The target was a CRISPR-associated protein from Bacteroidota.

Target sequence: MLLNLSNHPSANWSAEQTNAACNRWGGVEDLPFPQIPPTWTTDEVELLAEQYVVKIRQLNPLAVHLMGELTFCFSLVAKLQQIGISCVASTTQRNTIDNPDGTKIASFRFVLFRHFAELYPR

Starting nanobody (VHH), numbered sequentially along the chain: QWQLVESGGGLVQAGGSLRLSCTASGFAVSTNYMGWYRQTAGNEREWVAFIDREGSTKYADSVKGRFTISRDNAKNTVYLQMNSLKPEDTAVYYCAANIIGVTHLSWGQGTPVTVSS

Predicted structure:
């Protein structure tokens, strides 16, 4: 299964996004993205990322979908890749619709799951 | 060693019903994510239904309300009840598992289903 570590619950995903995840990884399980206080140091973020590696391993995902606070995501991707767990983010396409009154509405559509670059190739 | 064996496929008229079975050996269906996929000639396999470790189910939009995934832990078996079948449901149906310790989806051999008009 794909472990969804974001604040966008999989129940609210479009059919396209759900099908993409299920086709590749056989299912989706949600894990809420943690609160990252703005006053935290790098060491505090690293400690939380270490705690999440342990939690994620116990869930036995084929891949982890990461969308959230950048410093935590970077730390966690590095740690998960070191133990052979794939990490992905979702991509979206912005579409603009012109209304008859001259206003514009933006909508966002899921496109694909993109792998994070390998930080430690080979 | 693990194995997935599908059965229950066949020929059925549109509007009819079939129940597919998938019996697992070498692992427990209750501790793994289990699913059904289907494939038509010249196309990629598409997801149909999924059952998680807690027993929660999800379905592709094309089969919602017509298909039901379930499991029997005592028989180590997953089922796909297919009702109100349509000609577009014609495919080879595959059982799939997310087996603990395996880094990819695991597949059975498939069972063919043909829905005639």
């Amino acid at each position: 299964m794909l472990l969804n570590l974001s604040n966008h619950p999989s129940a609210n995903w479009s059919a396209e996004q759900t099908n993409a995840a299920c086709n590749r990884w056989g299912g989706v399980e949600d894990l809420p993205f943690p609160q990252i206080p703005p006053t935290w140091t790098t060491d505090e973020v690293e400690l939380l990322a270490e705690q999440y590696v342990v939690k994620i391993r116990q869930l036995n995902p084929l891949a982890v979908h990461l969308m959230g606070e950048l410093t935590f995501c970077f730390s966690l991707v590095a740690k998960l890749q070191q133990i052979g767990i794939s990490c992905v983010a979702s991509t979206t396409q912005r579409n603009t619709i012109d209304n008859p009154d001259g206003t514009k509405i933006a909508s966002f559509r899921f496109v694909l799951f993109r792998h994070f670059a390998e930080l430690y190739p080979r | 060693q693990w194995q997935l064996v599908e059965s229950g496929g066949g020929l059925v008229q549109a509007g009819g019903s079939l129940r597919l079975s998938c019996t697992a050996s070498g692992f427990a269906v209750s501790t793994n994510y289990m699913g059904w996929y289907r494939q038509t000639a010249g196309n990629e396999r598409e997801w149909v239904a999924f059952i998680d470790r807690e027993g929660s189910t999800k379905y592709a939009d094309s089969v919602k309300g017509r298909f039901t995934i379930s499991r029997d832990n005592a028989k180590n078996t997953v089922y796909l009840q297919m009702n109100s079948l349509k000609p577009e449901d014609t495919a080879v149906y595959y059982c799939a598992a997310n087996i603990i310790g395996v880094t990819h989806l695991s597949w059975g051999q498939g069972t063919p289903v043909t829905v005639s008009s």

Every structure and every effect on binding described here was a computational prediction, not a measurement.

The first variant carried N98Q in the binder's CDR3, where N98 hydrogen-bonded to the backbone of target M1 and rested against target L62. Predicted binding was essentially unchanged, and the starting design remained the parent. Q98 kept both contacts, lay against M1 and added a hydrogen bond to the backbone of target N60. The longer amide seemed to fit, though its extra contacts brought no clear benefit.

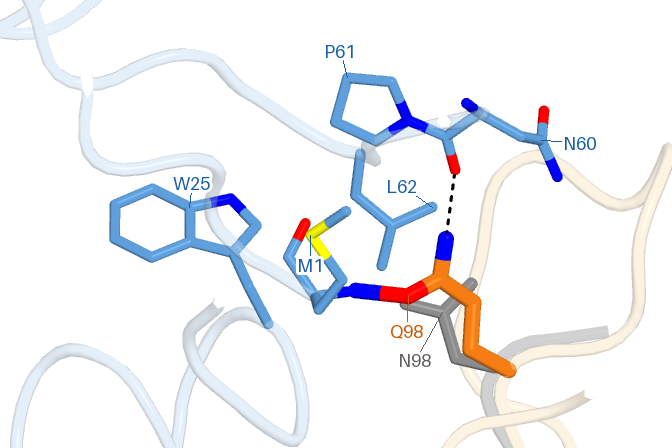
N98Q, with the old side chain in gray, the new one in orange, and target M1, W25, N60, P61 and L62 in blue. In every panel, a dashed line is a polar contact in that particular model; some don't hold up in repeat predictions, and the text doesn't count them.

N98R was combined with H104Y, also in CDR3. N98 engaged target M1 and L62, while H104 only grazed L62. The modelled interaction got weaker, and the pair was dropped. The binder could not be placed reliably, so its new contacts were unknown. Both mutations added bulk near L62 and may have crowded it, but neither could be singled out.

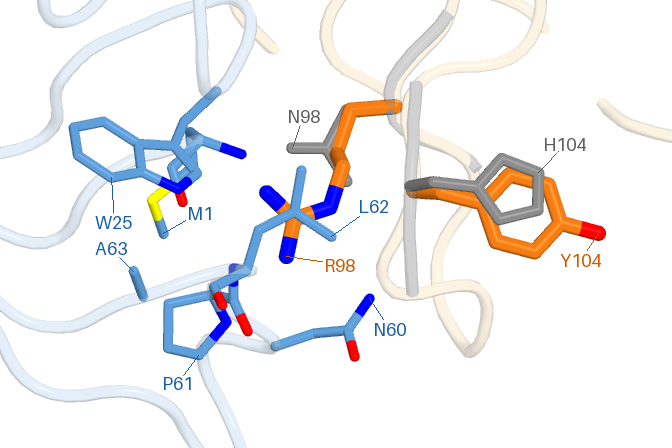
N98R and H104Y laid onto the parent's pose, near target M1, W25, N60 and L62.

N98A removed the amide that bonded to the target's M1 backbone and shortened the side chain beside target L62. Predicted affinity fell, so N98 stayed. No dependable model of the complex emerged, but a methyl group cannot hydrogen-bond, and losing the link to M1 was a plausible cause.

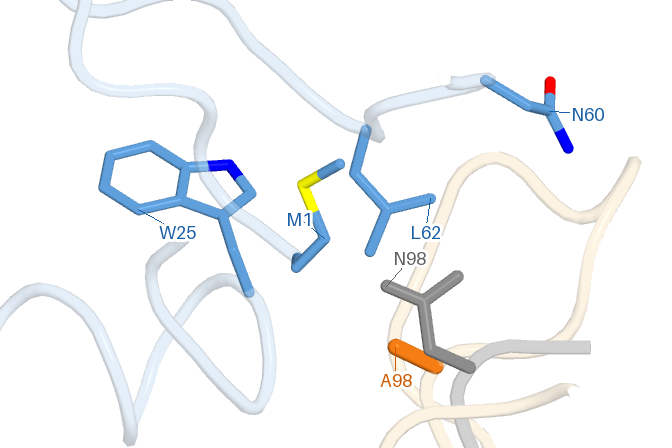
N98A with target M1, W25, N60 and L62.

In CDR2, E54Y replaced a residue that had no consistent contact with the target. Computed binding went up, and this variant became the parent. Y54 formed a hydrogen bond to target E29. The mutation may have helped in two ways, by offering that carboxylate a hydroxyl donor and by removing a negative charge from its neighborhood.

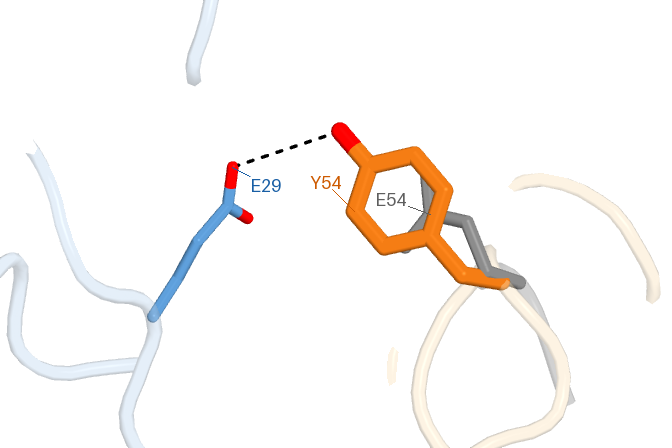
E54Y beside target E29.

I99N altered a CDR3 residue that hydrogen-bonded to target N60 through its own backbone. Predicted binding was sharply reduced, and I99 was retained. The variant had no trustworthy pose. A backbone bond need not depend on the side chain, so the known contact did not explain the loss; perhaps the branched, hydrophobic side chain helped shape the loop.

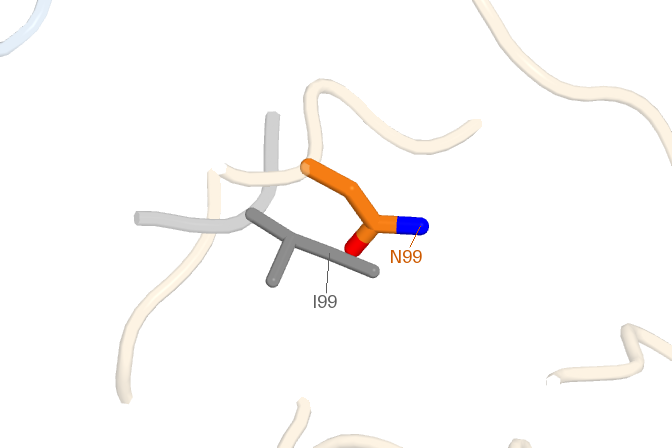
I99N, with no target residue close enough to be drawn.

Y33R changed the CDR1 residue that lay against target M1 and hydrogen-bonded to target E29. The mutation was computed to be strongly unfavorable and was discarded. The position of R33 was uncertain. Although a positive charge might have paired with E29, a flexible side chain probably could not replace a ring that both covered M1 and held a hydroxyl in place.

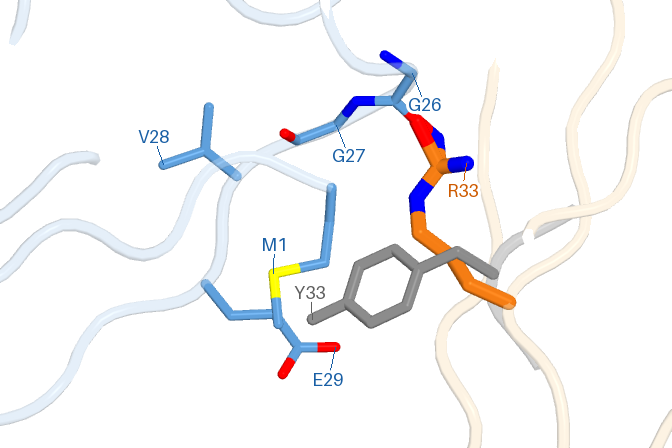
Y33R with target M1, G26, G27, V28 and E29.

H104P was made where the binder's CDR3 lightly brushed target L62. Predicted affinity fell steeply, leaving the parent as it was. No reliable contacts could be assigned. So slight an original contact hardly accounted for the result, and proline may instead have distorted the loop by restricting its backbone and removing an NH group.

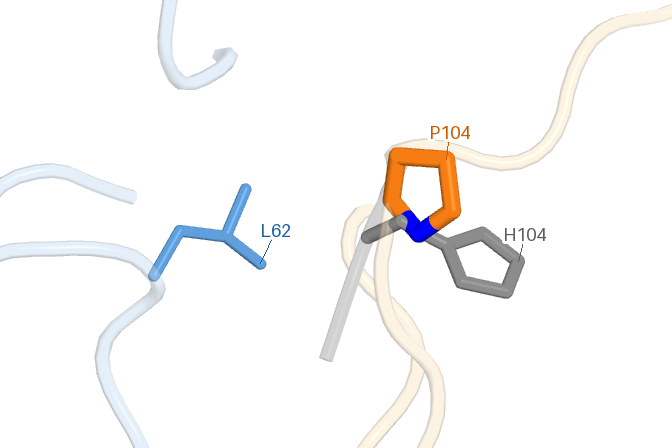
H104P beside target L62.

Y33N put a small amide in place of the ring that met target M1 and bonded to target E29. The modelled interaction became much weaker, and Y33 was kept. The binding geometry was unresolved, but N33 was probably too short to serve both partners. Together with Y33R, this suggested that hydrogen-bonding ability alone was insufficient here.

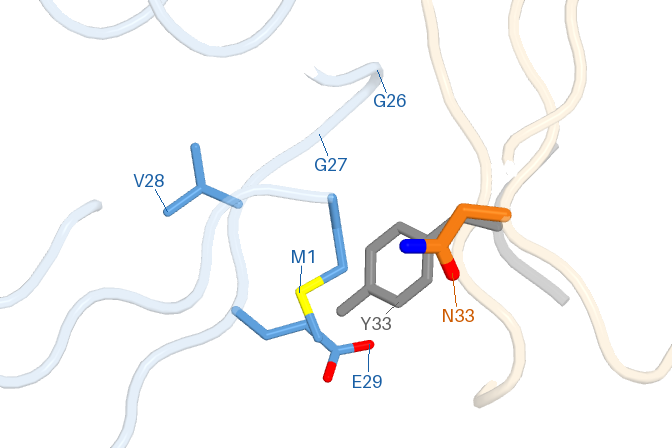
Y33N with target M1 and the stretch from G26 to E29.

I100P changed a CDR3 residue in marginal contact with target N60. Computed binding stayed about level, and the mutation was not adopted. P100 grazed N60 much as before, while binder N98 gained a hydrogen bond to the N60 backbone. The loop apparently accommodated proline more readily here than at position 104.

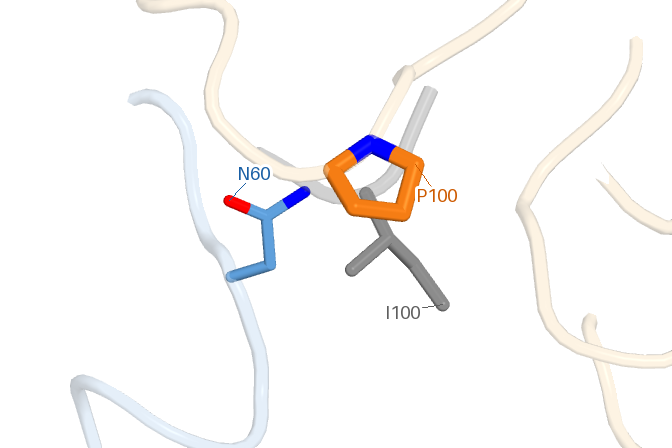
I100P beside target N60.

I99D and T103D introduced two acidic residues into CDR3. I99 had made a backbone hydrogen bond to target N60, and T103 had just reached target L62. Predicted binding was greatly reduced, and neither mutation was carried forward. The complex was too uncertain to interpret. The loss echoed I99N, although D103 or the combined negative charge could also have been responsible.

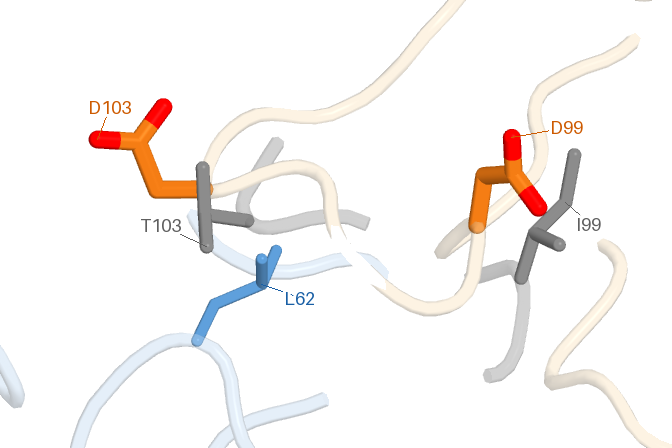
I99D and T103D with target L62.

V102S placed a small polar side chain at a CDR3 position that skimmed target L62. Predicted affinity hardly moved, so the parent stood. S102 stayed at the fringe of the interface. Elsewhere, binder Y33 gained contact with target G27 and binder N98 bonded to the target's N60 backbone, while framework W47 lost contact with target T18. The hydrophobic character of V102 seemed dispensable.

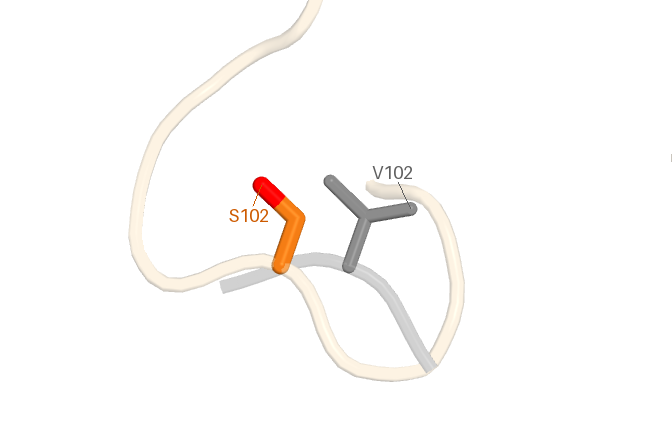
V102S, with no target residue near enough to be shown.

R53V replaced the CDR2 residue that formed a salt bridge with target E29 and a hydrogen bond to the backbone of target L59. Computed binding went down sharply, and R53 stayed. No convincing pose was found. A short, nonpolar side chain could supply neither interaction, which likely explained the size of the loss.

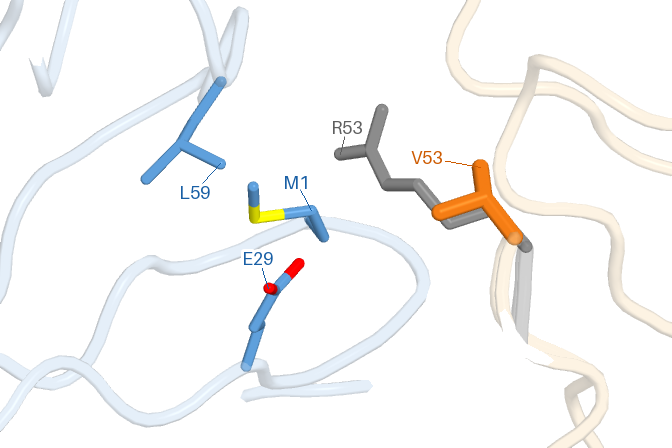
R53V with target M1, E29 and L59.

H104M exchanged the ring at the edge of target L62 for a flexible, hydrophobic side chain. It was computed to be unfavorable and was set aside. Its contacts could not be established. Methionine might have been expected to suit a neighboring leucine, so this result and H104P hinted that H104 mattered more for loop conformation than for direct contact.

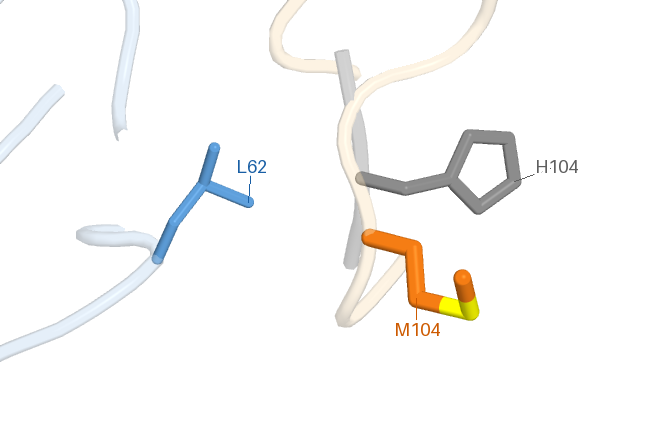
H104M beside target L62.

N98Q was next paired with L105M in CDR3. In the parent, N98 engaged target M1 and L62, and L105 nestled against target W25, G26 and L62. The modelled interaction got weaker, and the parent was retained. There was no dependable structure to inspect. Since N98Q had been neutral in the starting design, L105M was the likelier cause, though this variant did not isolate it.

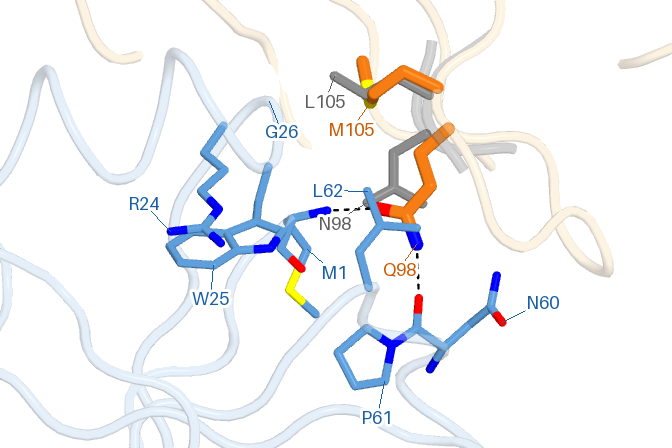
N98Q and L105M near target M1, W25, G26, N60 and L62.

I100V trimmed one carbon from the side chain that grazed target N60. Predicted binding was about the same, and I100 was kept. V100 sat more snugly against N60, and binder K58 picked up a contact with target T18. As with I100P, the result suggested that this position was fairly permissive.

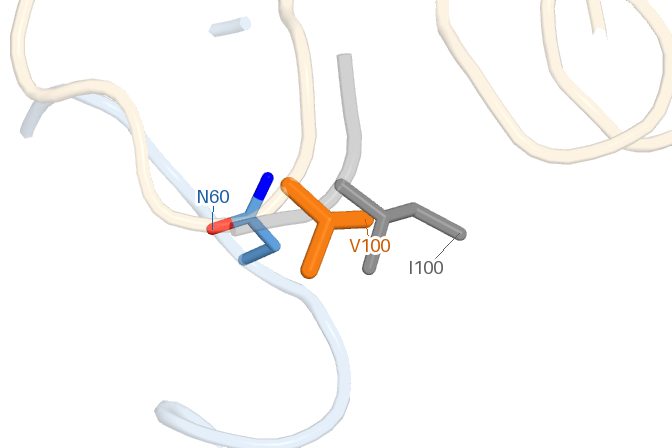
I100V beside target N60.

L105M was then made alone, at the residue lying against target W25, G26 and L62. Predicted affinity fell, and the mutation was rejected. The new contacts were uncertain, but L105M was evidently enough to cause a loss without N98Q. Branched leucine probably matched this largely nonpolar patch better than the longer, more flexible methionine.

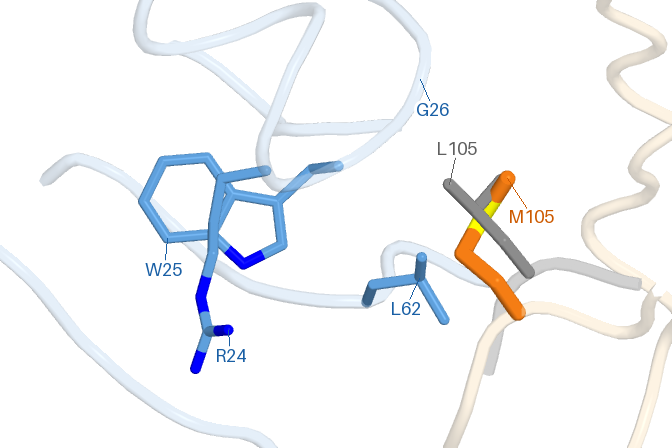
L105M with target R24, W25, G26 and L62.

F50Y added a hydroxyl to the CDR2 ring that rested on target C22 and G27. Predicted binding was greatly improved, and the variant, carrying F50Y and E54Y, became the parent. Y50 preserved both contacts and hydrogen-bonded to the backbone of target V28, a strand residue. Binder Y54 also settled against target E29, and binder K58 against target T18. The gain probably came from satisfying an accessible backbone group without giving up the aromatic contact.

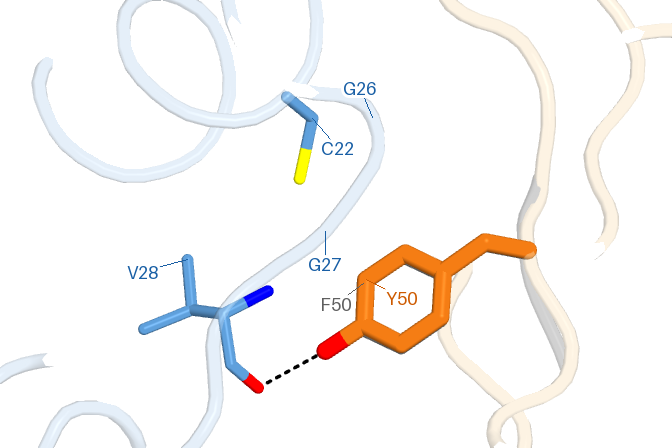
F50Y with target C22, G26, G27 and V28.

Y50D substituted a short acidic side chain for the ring that covered target C22 and G27 and bonded to the target's V28 backbone. The modelled interaction got far weaker, so Y50 remained. The binder's placement was unreliable. D50 presumably lacked both the surface and the reach of tyrosine, and its charge may have been costly to bury.

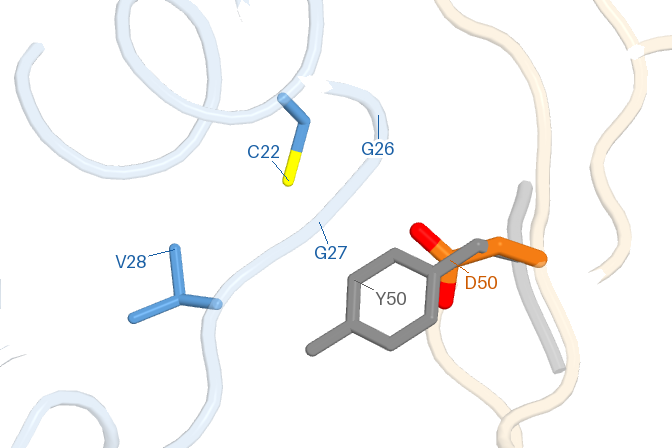
Y50D with target C22, G26, G27 and V28.

N98Q was combined with T103S. N98 bonded to the target's M1 backbone and leaned on target L62, which T103 touched only lightly. Predicted affinity rose, and both mutations were kept in the new parent. Q98 retained the M1 and L62 contacts and added a hydrogen bond to the target's N60 backbone, while S103 still only brushed L62. The added bond may have helped, but it had appeared earlier without benefit. T103S was never tried alone, and the parent had changed since the single N98Q variant, so the gain could not be assigned to either mutation.

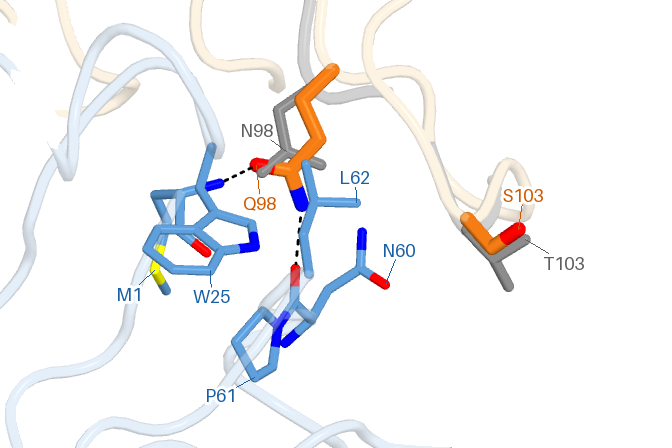
N98Q and T103S with target M1, W25, N60, P61 and L62.

The best design overall carried F50Y, E54Y, N98Q and T103S. Its predicted binding was greatly improved over the start, and its interface was modelled with moderate confidence.

Final sequence: QWQLVESGGGLVQAGGSLRLSCTASGFAVSTNYMGWYRQTAGNEREWVAYIDRYGSTKYADSVKGRFTISRDNAKNTVYLQMNSLKPEDTAVYYCAAQIIGVSHLSWGQGTPVTVSS

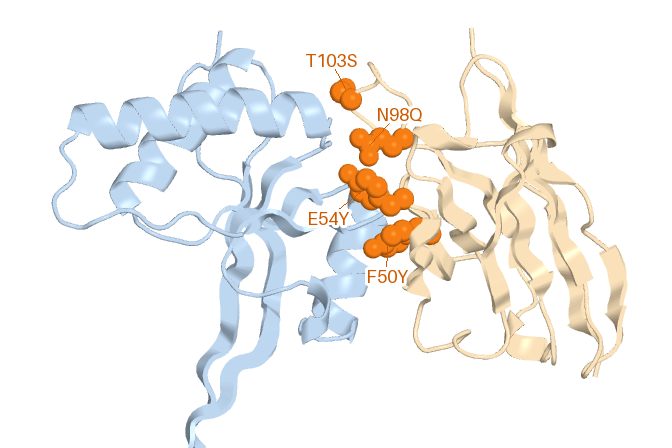
The whole final complex, with the target in pale blue, the binder in pale orange and the side chains that differ from the start as orange spheres.

The predictions favored a binder that laid aromatic rings on this target while hydrogen-bonding to its backbone and to its acidic E29. Tyrosine suited binder position 50, where it covered target C22 and G27 and reached the V28 backbone. Around target E29, the preferred binder residues were Y33, which also lay on target M1 and G27, the long, positively charged R53, and Y54 in place of an acid. In the framework, W47 rested on the target helix at T18, N19, C22 and N23, and Y37 bonded to the C22 backbone, although neither was varied.

In CDR3, the predictions favored an amide at position 98 to meet the target's backbone, with Q98 accompanied by S103 in the best design, and leucine at 105 against target W25, G26 and L62. They also favored keeping I99 and H104, despite their limited side-chain contact, whereas positions 100 and 102 tolerated the mutations tried. They argued against removing the rings at 33 and 50, replacing R53 with a small nonpolar residue, truncating position 98, making position 99 polar, putting proline at 104, or using methionine at 104 or 105.